Shaping an antibody interface against an RHS repeat protein

The target is an RHS repeat protein from Pseudomonadota, possibly a single domain of it. Its site combines an exposed loop with neighbouring strands that carry both hydrophobic and charged side chains.

Target sequence: MDDKYSYDDYYLSYSGARLPLNMVNRLTAEDIHNRNTFFGVNRDEDGRIVLIHKRVYGAIELSHSYSYDAAGRLAGAEIIGADEDGRRLEFGSDGSIISDEEFEPDG

Starting antibody Fv: VH: EVQLVESGGGLVQPGGSLRLSCAASGFTFTDYDIHWVRQAPGKGLEWVGLIDPEDGETIYDPKFQDRATISADNSKNTAYLQMNSLRAEDTAVYYCARQLEDYLDYWGQGTLVTVSS VL: DIQMTQSPSSLSASVGDRVTITCRASRDVLGFLNWYQQKPGKAPKVLIYYTSSLIEGVPSRFSGSGSGTDYTLTISSLQPEDFATYYCLQGEFGLGTFGQGTKVEIK

In silico complex, binder last:
């Protein structure tokens, strides 16, 4: 995979219905040489996930972007599927979804 | 080999309670959400809820939230479903299943709960 | 809450027929839509995840498609072992909701 993205960590998959996704089956950078599918993850300086890409034959089929409040709780999420439709979520301090809107990313 | 085995089903009187077990093996238990799904005889699948064994957090379908409790004992690699105030409509086969990505990749064989006077 | 409406509730078909089953979500599910097959007395078995990704070992006559709120399972040439009940499932963001099922019966 030779493109503009560089990832901090690699995973085979994720589990869980909650956000941020629970990434499972960690891969090394060496492990991805022979894989068509993997997840690439970037983290902020506190180790919290800010970006997840599902890579399939070099394409991005799923993208998650996360933001956090000052207390480190998940505050927002943007999710873009393979068809490039997206959802933008906002979370209250108790973890409840307080905003959930559909969008089409520019481009 | 990934396996999930439900147990604890049987005959229960109306107003009683059930406590089902889902014994897991062949994978790192704390890495995967465990779901409970039930199916009344001749009816469709009905999602009950889930647990994340890593932190014990649970999510329920609202129709069960006031009388169902899902828990896990990570030392036994086992998830539990407790339901109270049982009614005849709670008669069903109860399954546990493991979540991978957005789907349930491994299911147990199910355990039958019959609520009858 | 997300409502899943599956259609038809049942159908009769002959071996070799093309069978199409649809699932409609009450809101955009961004491709987080799975298909399960269940035979009497057995646990469900996942066939397709994330709209169109085929589980290893599932015959290529099964395919999934769709986007947004509308998703389709197609069996291109029905085989005797395909007479079963099929369910769609959406599990995005903490709630799992099954469609009511489609029973595929021999004509």

Antibody residues are marked HC (heavy chain) or LC (light chain), unmarked residues belong to the target, and numbering runs sequentially along each chain. All structures and outcomes here are computed, and none has been confirmed by experiment. Each variant is compared with the working design, the best so far.

We begin with HC Tyr32→Ile and LC Gly94→Gln. The CDR-H1 tyrosine rests on Ser15 and hydrogen-bonds to Asn25, while the CDR-L3 glycine makes a backbone hydrogen bond with Ala17. The variant ranks about the same and is set aside. Both new residues only graze the target, so neither hydrogen bond appears essential.

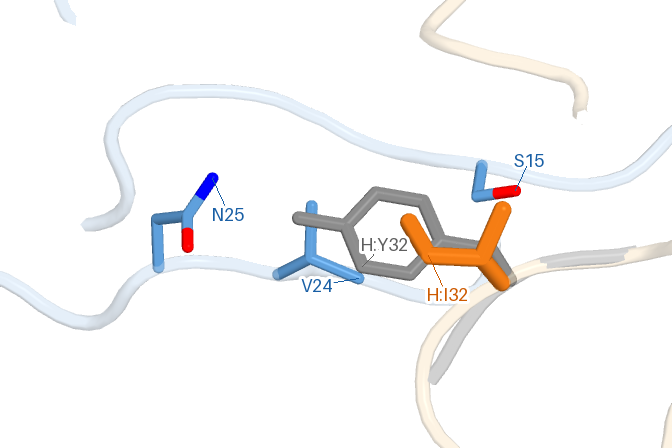
HC Tyr32→Ile near Ser15, Val24 and Asn25, with the old side chain gray, the new one orange and target residues blue. In every panel, a dashed line is a polar contact in that particular model; a bond that most other predictions lack is treated as absent in the text.

Next come HC Glu101→Leu and LC Tyr49→Lys. The CDR-H3 glutamate lies against Ser13, Tyr14 and Phe39, hydrogen-bonds to the first two and forms a salt bridge with Lys54, which the framework tyrosine just brushes. The modelled interface deteriorates sharply, leaving no reliable pose. Removing an acid and adding a base near Lys54 may both hurt.

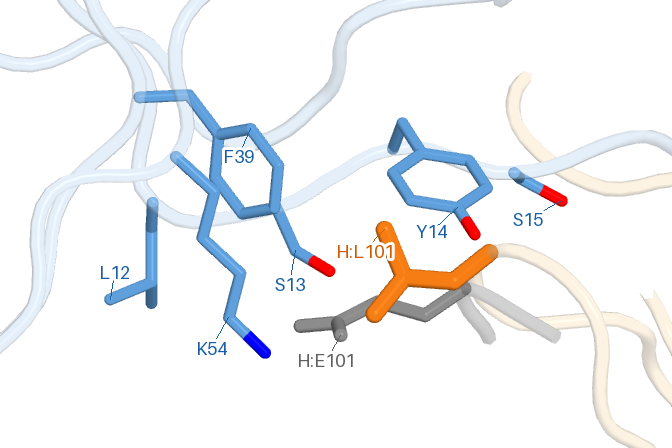
HC Glu101→Leu, overlaid on the earlier pose, near Ser13, Tyr14, Phe39 and Lys54.

In CDR-H3, HC Gln99→Asp accompanies HC Leu100→Ile. The glutamine hydrogen-bonds to Ser15 through backbone, and the leucine skims Ser13, Tyr14 and Val24. This pair is expected to enhance affinity and enters the working design. The Ser15 bond persists, HC Ile100 settles on Ser13, and HC Asp102 now packs against Tyr14 as well as hydrogen-bonding to it. The loop probably sits better, though neither mutation can claim sole credit.

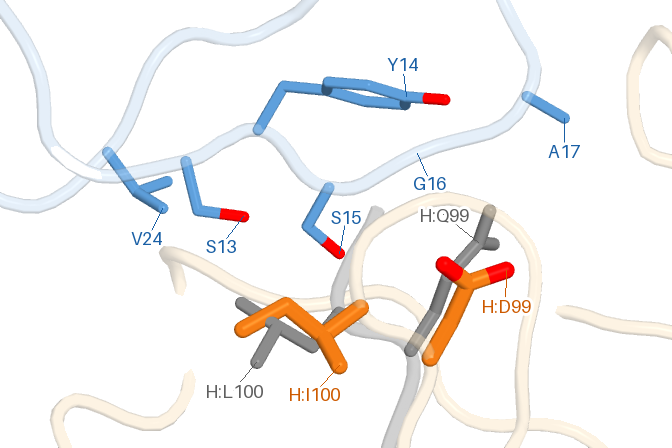
HC Gln99→Asp and HC Leu100→Ile beside Ser13, Tyr14 and Ser15.

HC Asp52→Tyr replaces a CDR-H2 salt bridge to Arg18. The ranking hardly moves, so the aspartate stays. The tyrosine lies against Arg18 and Asn22 and hydrogen-bonds to the latter, perhaps offsetting the lost charge pair and a lost contact between HC Glu57 and Arg18.

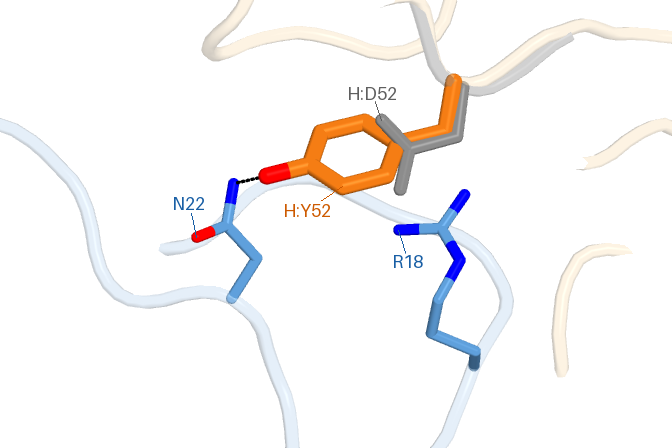
HC Asp52→Tyr beside Arg18 and Asn22.

HC Glu101→Gly removes the side chain that reaches Ser13, Tyr14, Phe39 and Lys54. This is expected to reduce affinity greatly, and no dependable pose emerges. As a lone mutation, it marks the glutamate as a likely anchor, although glycine may also loosen the loop.

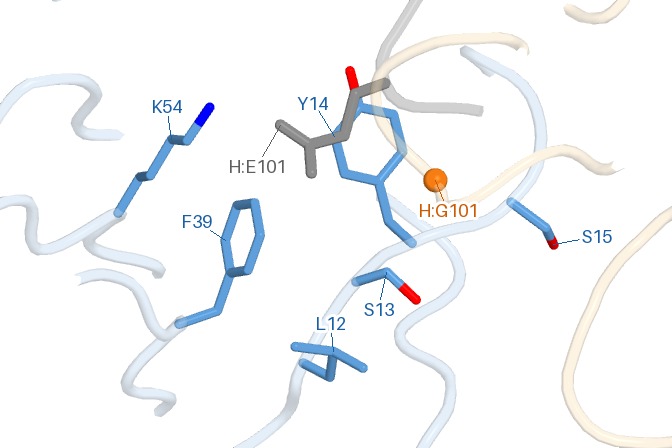
HC Glu101→Gly near Ser13, Tyr14, Phe39 and Lys54.

HC Tyr32→Thr changes the residue touching Ser15 and Asn25, while LC Glu92→Asp shortens the CDR-L3 partner in a salt bridge with Arg87. The variant ranks far worse, with no trustworthy pose. Since isoleucine is tolerated at HC 32, the shorter acid's reach is a suspect, but threonine may also be responsible.

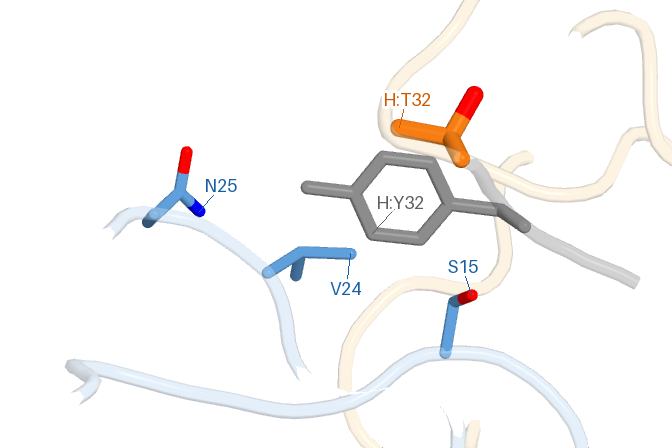
HC Tyr32→Thr near Ser15, Val24 and Asn25.

LC Tyr49→Phe takes the hydroxyl from a ring at the fringe of Lys54. Predicted affinity is essentially unchanged, and the tyrosine remains. Phenylalanine makes no lasting target contact, suggesting that the hydroxyl contributes little.

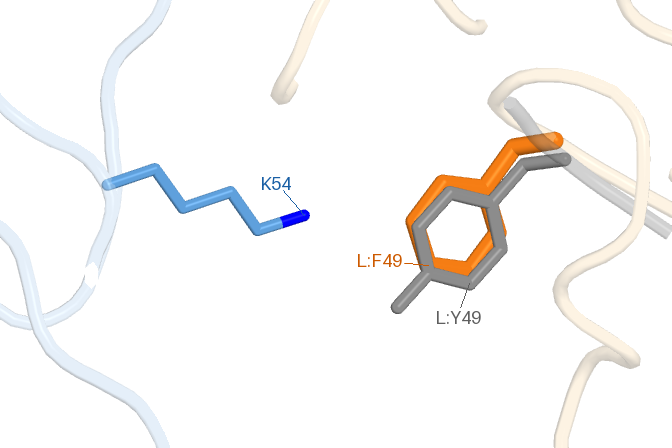
LC Tyr49→Phe near Lys54.

HC Asp55→Glu lengthens another CDR-H2 acid paired with Arg18. The modelled interface holds level, and the mutation is not kept. The salt bridge disappears, while HC Asp99 gains a hydrogen bond to the Gly16 backbone. This bridge seems dispensable, perhaps because other acids still attend Arg18.

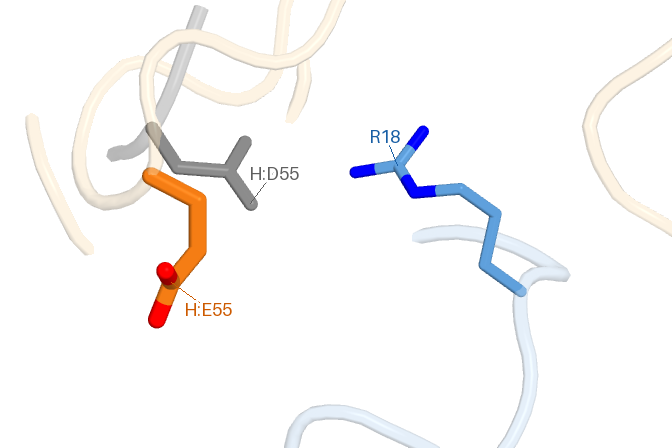
HC Asp55→Glu near Arg18.

LC Gly91→Ile adds bulk at a CDR-L3 position with no persistent target contact. The variant ranks better and becomes the working design. Isoleucine makes no steady contact either, but LC Phe93 trades packing on Arg87 for Ile97. The benefit is presumably indirect, as a branched residue restricts a loop more than glycine does.

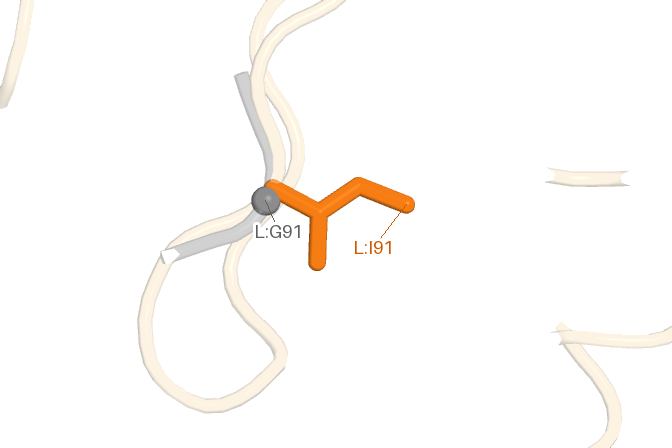
LC Gly91→Ile, with no target residue close enough to show.

HC Asp102→Leu alters the CDR-H3 residue that packs against and hydrogen-bonds to Tyr14. The modelled interface deteriorates. Leucine touches Tyr14 and Ala17 but loses the hydrogen bond. Despite new backbone bonds elsewhere, hydrophobic contact seems a poor substitute for this acidic, polar group.

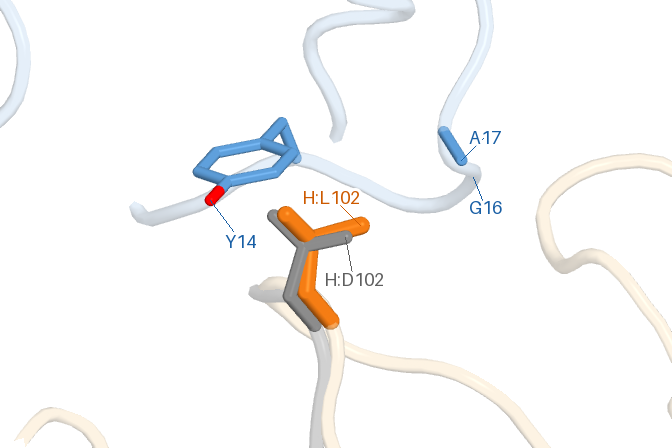
HC Asp102→Leu beside Tyr14, Gly16 and Ala17.

HC Ile100→Leu reverses the mutation against Ser13, and LC Asp28→Ser removes a CDR-L1 charge close to the like-charged Asp85 and Glu102. No clear shift in affinity is predicted, so neither is adopted. Both new residues touch the target only lightly, and HC Tyr32 loses its bond to Asn25. Relieved repulsion could balance weaker packing, or both effects could be small.

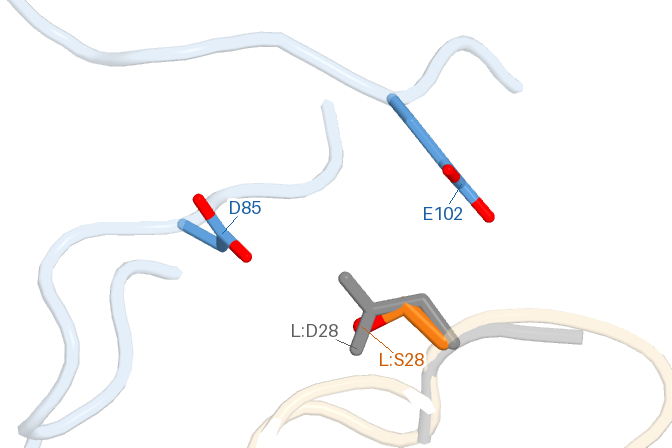
LC Asp28→Ser near Asp85 and Glu102.

Now HC Asp102→Asn is paired with LC Tyr50→Arg. The aspartate engages Tyr14, while the CDR-L2 tyrosine rests on Glu61 and hydrogen-bonds to the backbones of Glu61 and Ala82. Together they are expected to reduce affinity. Asparagine preserves the Tyr14 contacts, whereas arginine loses the tyrosine's and brings positive charge near Lys54. That repulsion is a plausible cause, though losing the charge at HC 102 may also matter.

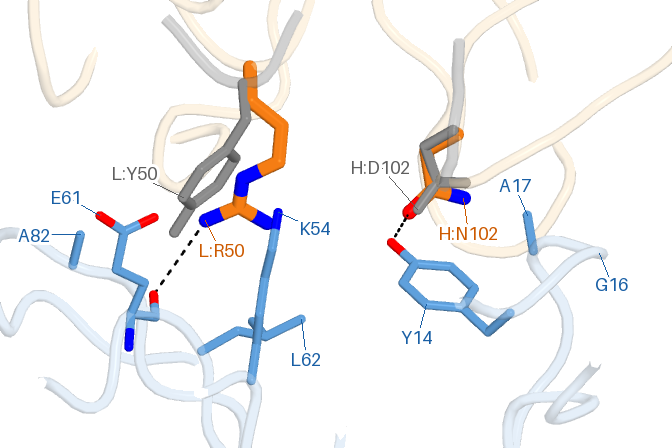
LC Tyr50→Arg and HC Asp102→Asn among Tyr14, Lys54, Glu61 and Ala82.

HC Ile100→Thr and LC Phe93→Leu change the contact with Ser13 and the CDR-L3 ring lying on Leu19, Ile79, Leu89 and Ile97. The variant ranks level with the working design, which stands. Threonine hydrogen-bonds to Ser13 and the Tyr14 backbone, while leucine retains only Leu19 and Leu89. Polar gains might be masking lost packing.

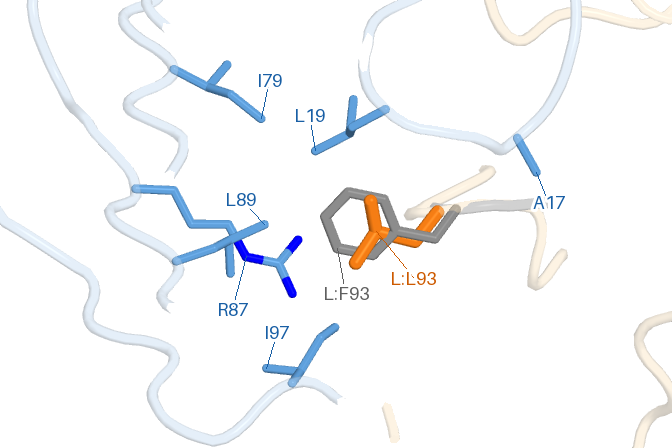
LC Phe93→Leu among Leu19, Ile79, Leu89 and Ile97.

LC Phe93→Leu alone probes the same hydrophobic patch. Again the ranking is much the same, and phenylalanine stays. Leucine holds only Leu19, while LC Glu92 gains packing on Arg87. A smaller hydrophobe apparently suffices, which implies that the preceding threonine has little net effect too.

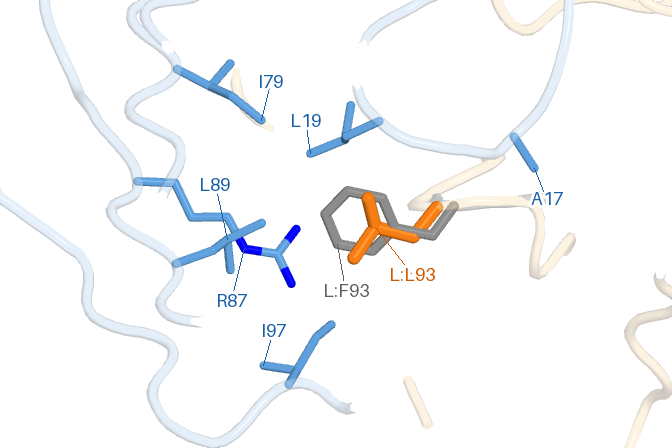
LC Phe93→Leu near Leu19, Arg87 and Leu89.

LC Leu30→Phe enlarges a CDR-L1 residue lying against Ile79, Asp85, Gly86 and Arg87. The modelled interface improves, and the mutation is carried forward. The ring sits on Arg87 and Glu102, and LC Phe93 regains Arg87, although LC Tyr50 loses its bond to Glu61. An aromatic face may suit arginine's flat, charged end better than leucine does.

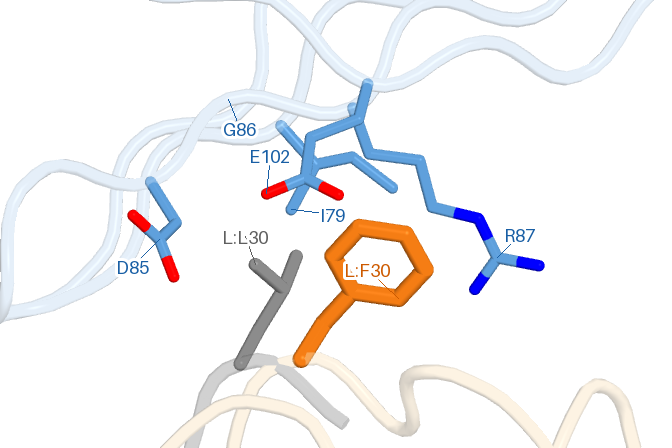
LC Leu30→Phe near Asp85, Arg87 and Glu102.

HC Glu57→Tyr replaces a CDR-H2 residue that both packs on Arg18 and forms a salt bridge with it. The mutation is expected to enhance affinity and joins the working design. Tyrosine keeps the packing, and LC Tyr50 gains contact with Glu61. With HC Asp52 and HC Asp55 already supplying charge, a ring may offer Arg18 more than another acid does.

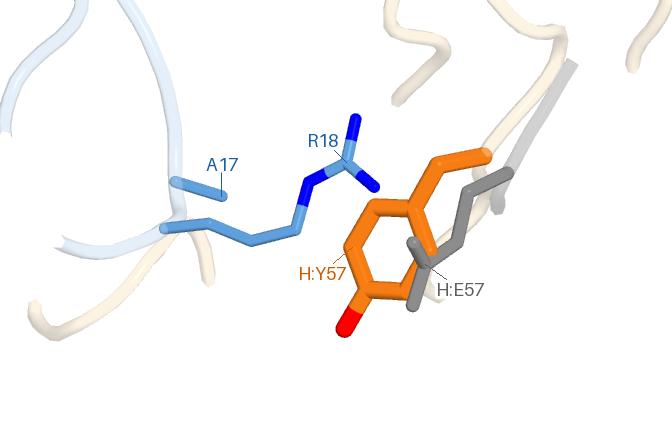
HC Glu57→Tyr beside Ala17 and Arg18.

HC Asp52→Lys reverses a charge paired with Arg18, and LC Tyr49→Ser removes the ring bordering Lys54. This variant ranks far worse and yields no credible pose. Because tyrosine is tolerated at HC 52, repulsion from Arg18 is a likelier cause than the missing salt bridge. Losing the framework ring could contribute as well.

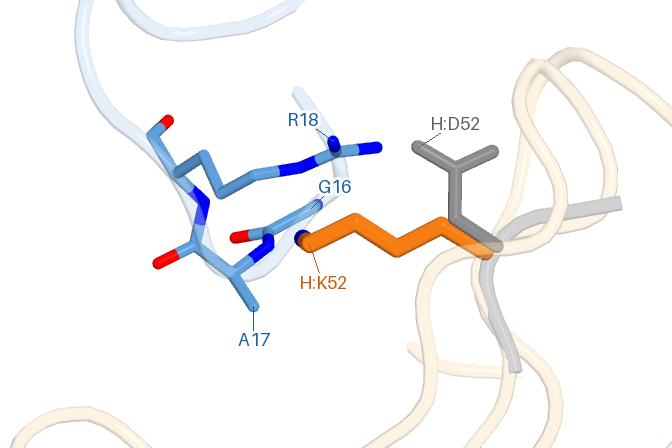
HC Asp52→Lys, overlaid on the earlier pose, near Gly16, Ala17 and Arg18.

HC Leu50→Ala trims a CDR-H2 side chain that scarcely reaches Ala17. Predicted affinity stays about the same, and leucine is retained. Alanine has no stable target contact, so this position probably adds little.

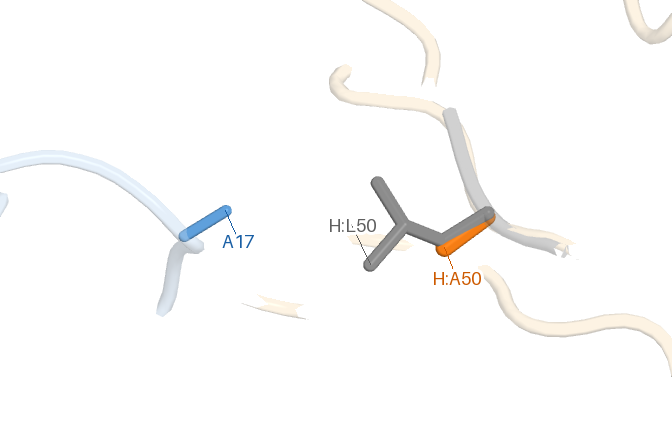
HC Leu50→Ala near Ala17.

The best design overall carries HC Glu57→Tyr, HC Gln99→Asp, HC Leu100→Ile, LC Leu30→Phe and LC Gly91→Ile. It ranks far better than the start, and its interface is predicted with confidence.

Final sequence: VH: EVQLVESGGGLVQPGGSLRLSCAASGFTFTDYDIHWVRQAPGKGLEWVGLIDPEDGYTIYDPKFQDRATISADNSKNTAYLQMNSLRAEDTAVYYCARDIEDYLDYWGQGTLVTVSS VL: DIQMTQSPSSLSASVGDRVTITCRASRDVFGFLNWYQQKPGKAPKVLIYYTSSLIEGVPSRFSGSGSGTDYTLTISSLQPEDFATYYCLQIEFGLGTFGQGTKVEIK

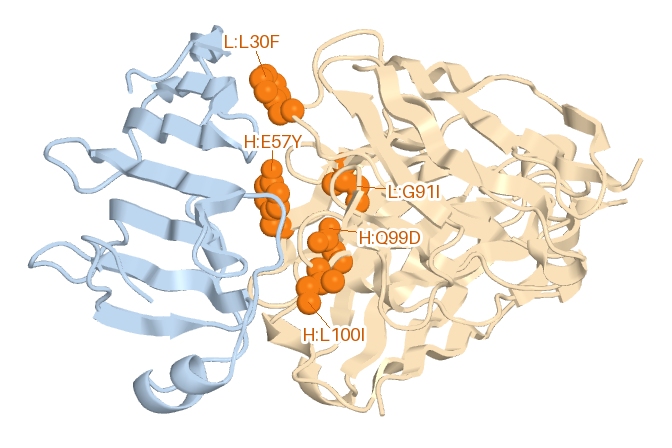
The whole final complex, with the target pale blue, the antibody pale orange and side chains that differ from the start as orange spheres.

The predictions favor a polar grip on the loop from Ser13 to Ala17. Its clearest anchor is HC Glu101, which also reaches Lys54, supported by HC Asp102 at Tyr14. HC Asp99 and HC Ile100 help as a pair, although HC 100 tolerates alternatives. HC Asp33 hydrogen-bonds to this loop in both the starting and final models but is untested.

At the two arginines, the models favor an aromatic ring alongside acids: HC Tyr57 with HC Asp52 and HC Asp55 at Arg18, and LC Phe30 with LC Glu92 at Arg87. The patch around Leu19 accepts phenylalanine or leucine at LC 93, and isoleucine outperforms glycine at LC 91, probably by shaping the loop.

The predictions argue against removing the glutamate at HC 101 or making HC 102 hydrophobic. More tentatively, since the evidence comes from paired mutations, they discourage positive charge near Arg18 or Lys54, losing the rings at LC 49 and LC 50, and shortening LC Glu92 together with placing threonine at HC 32.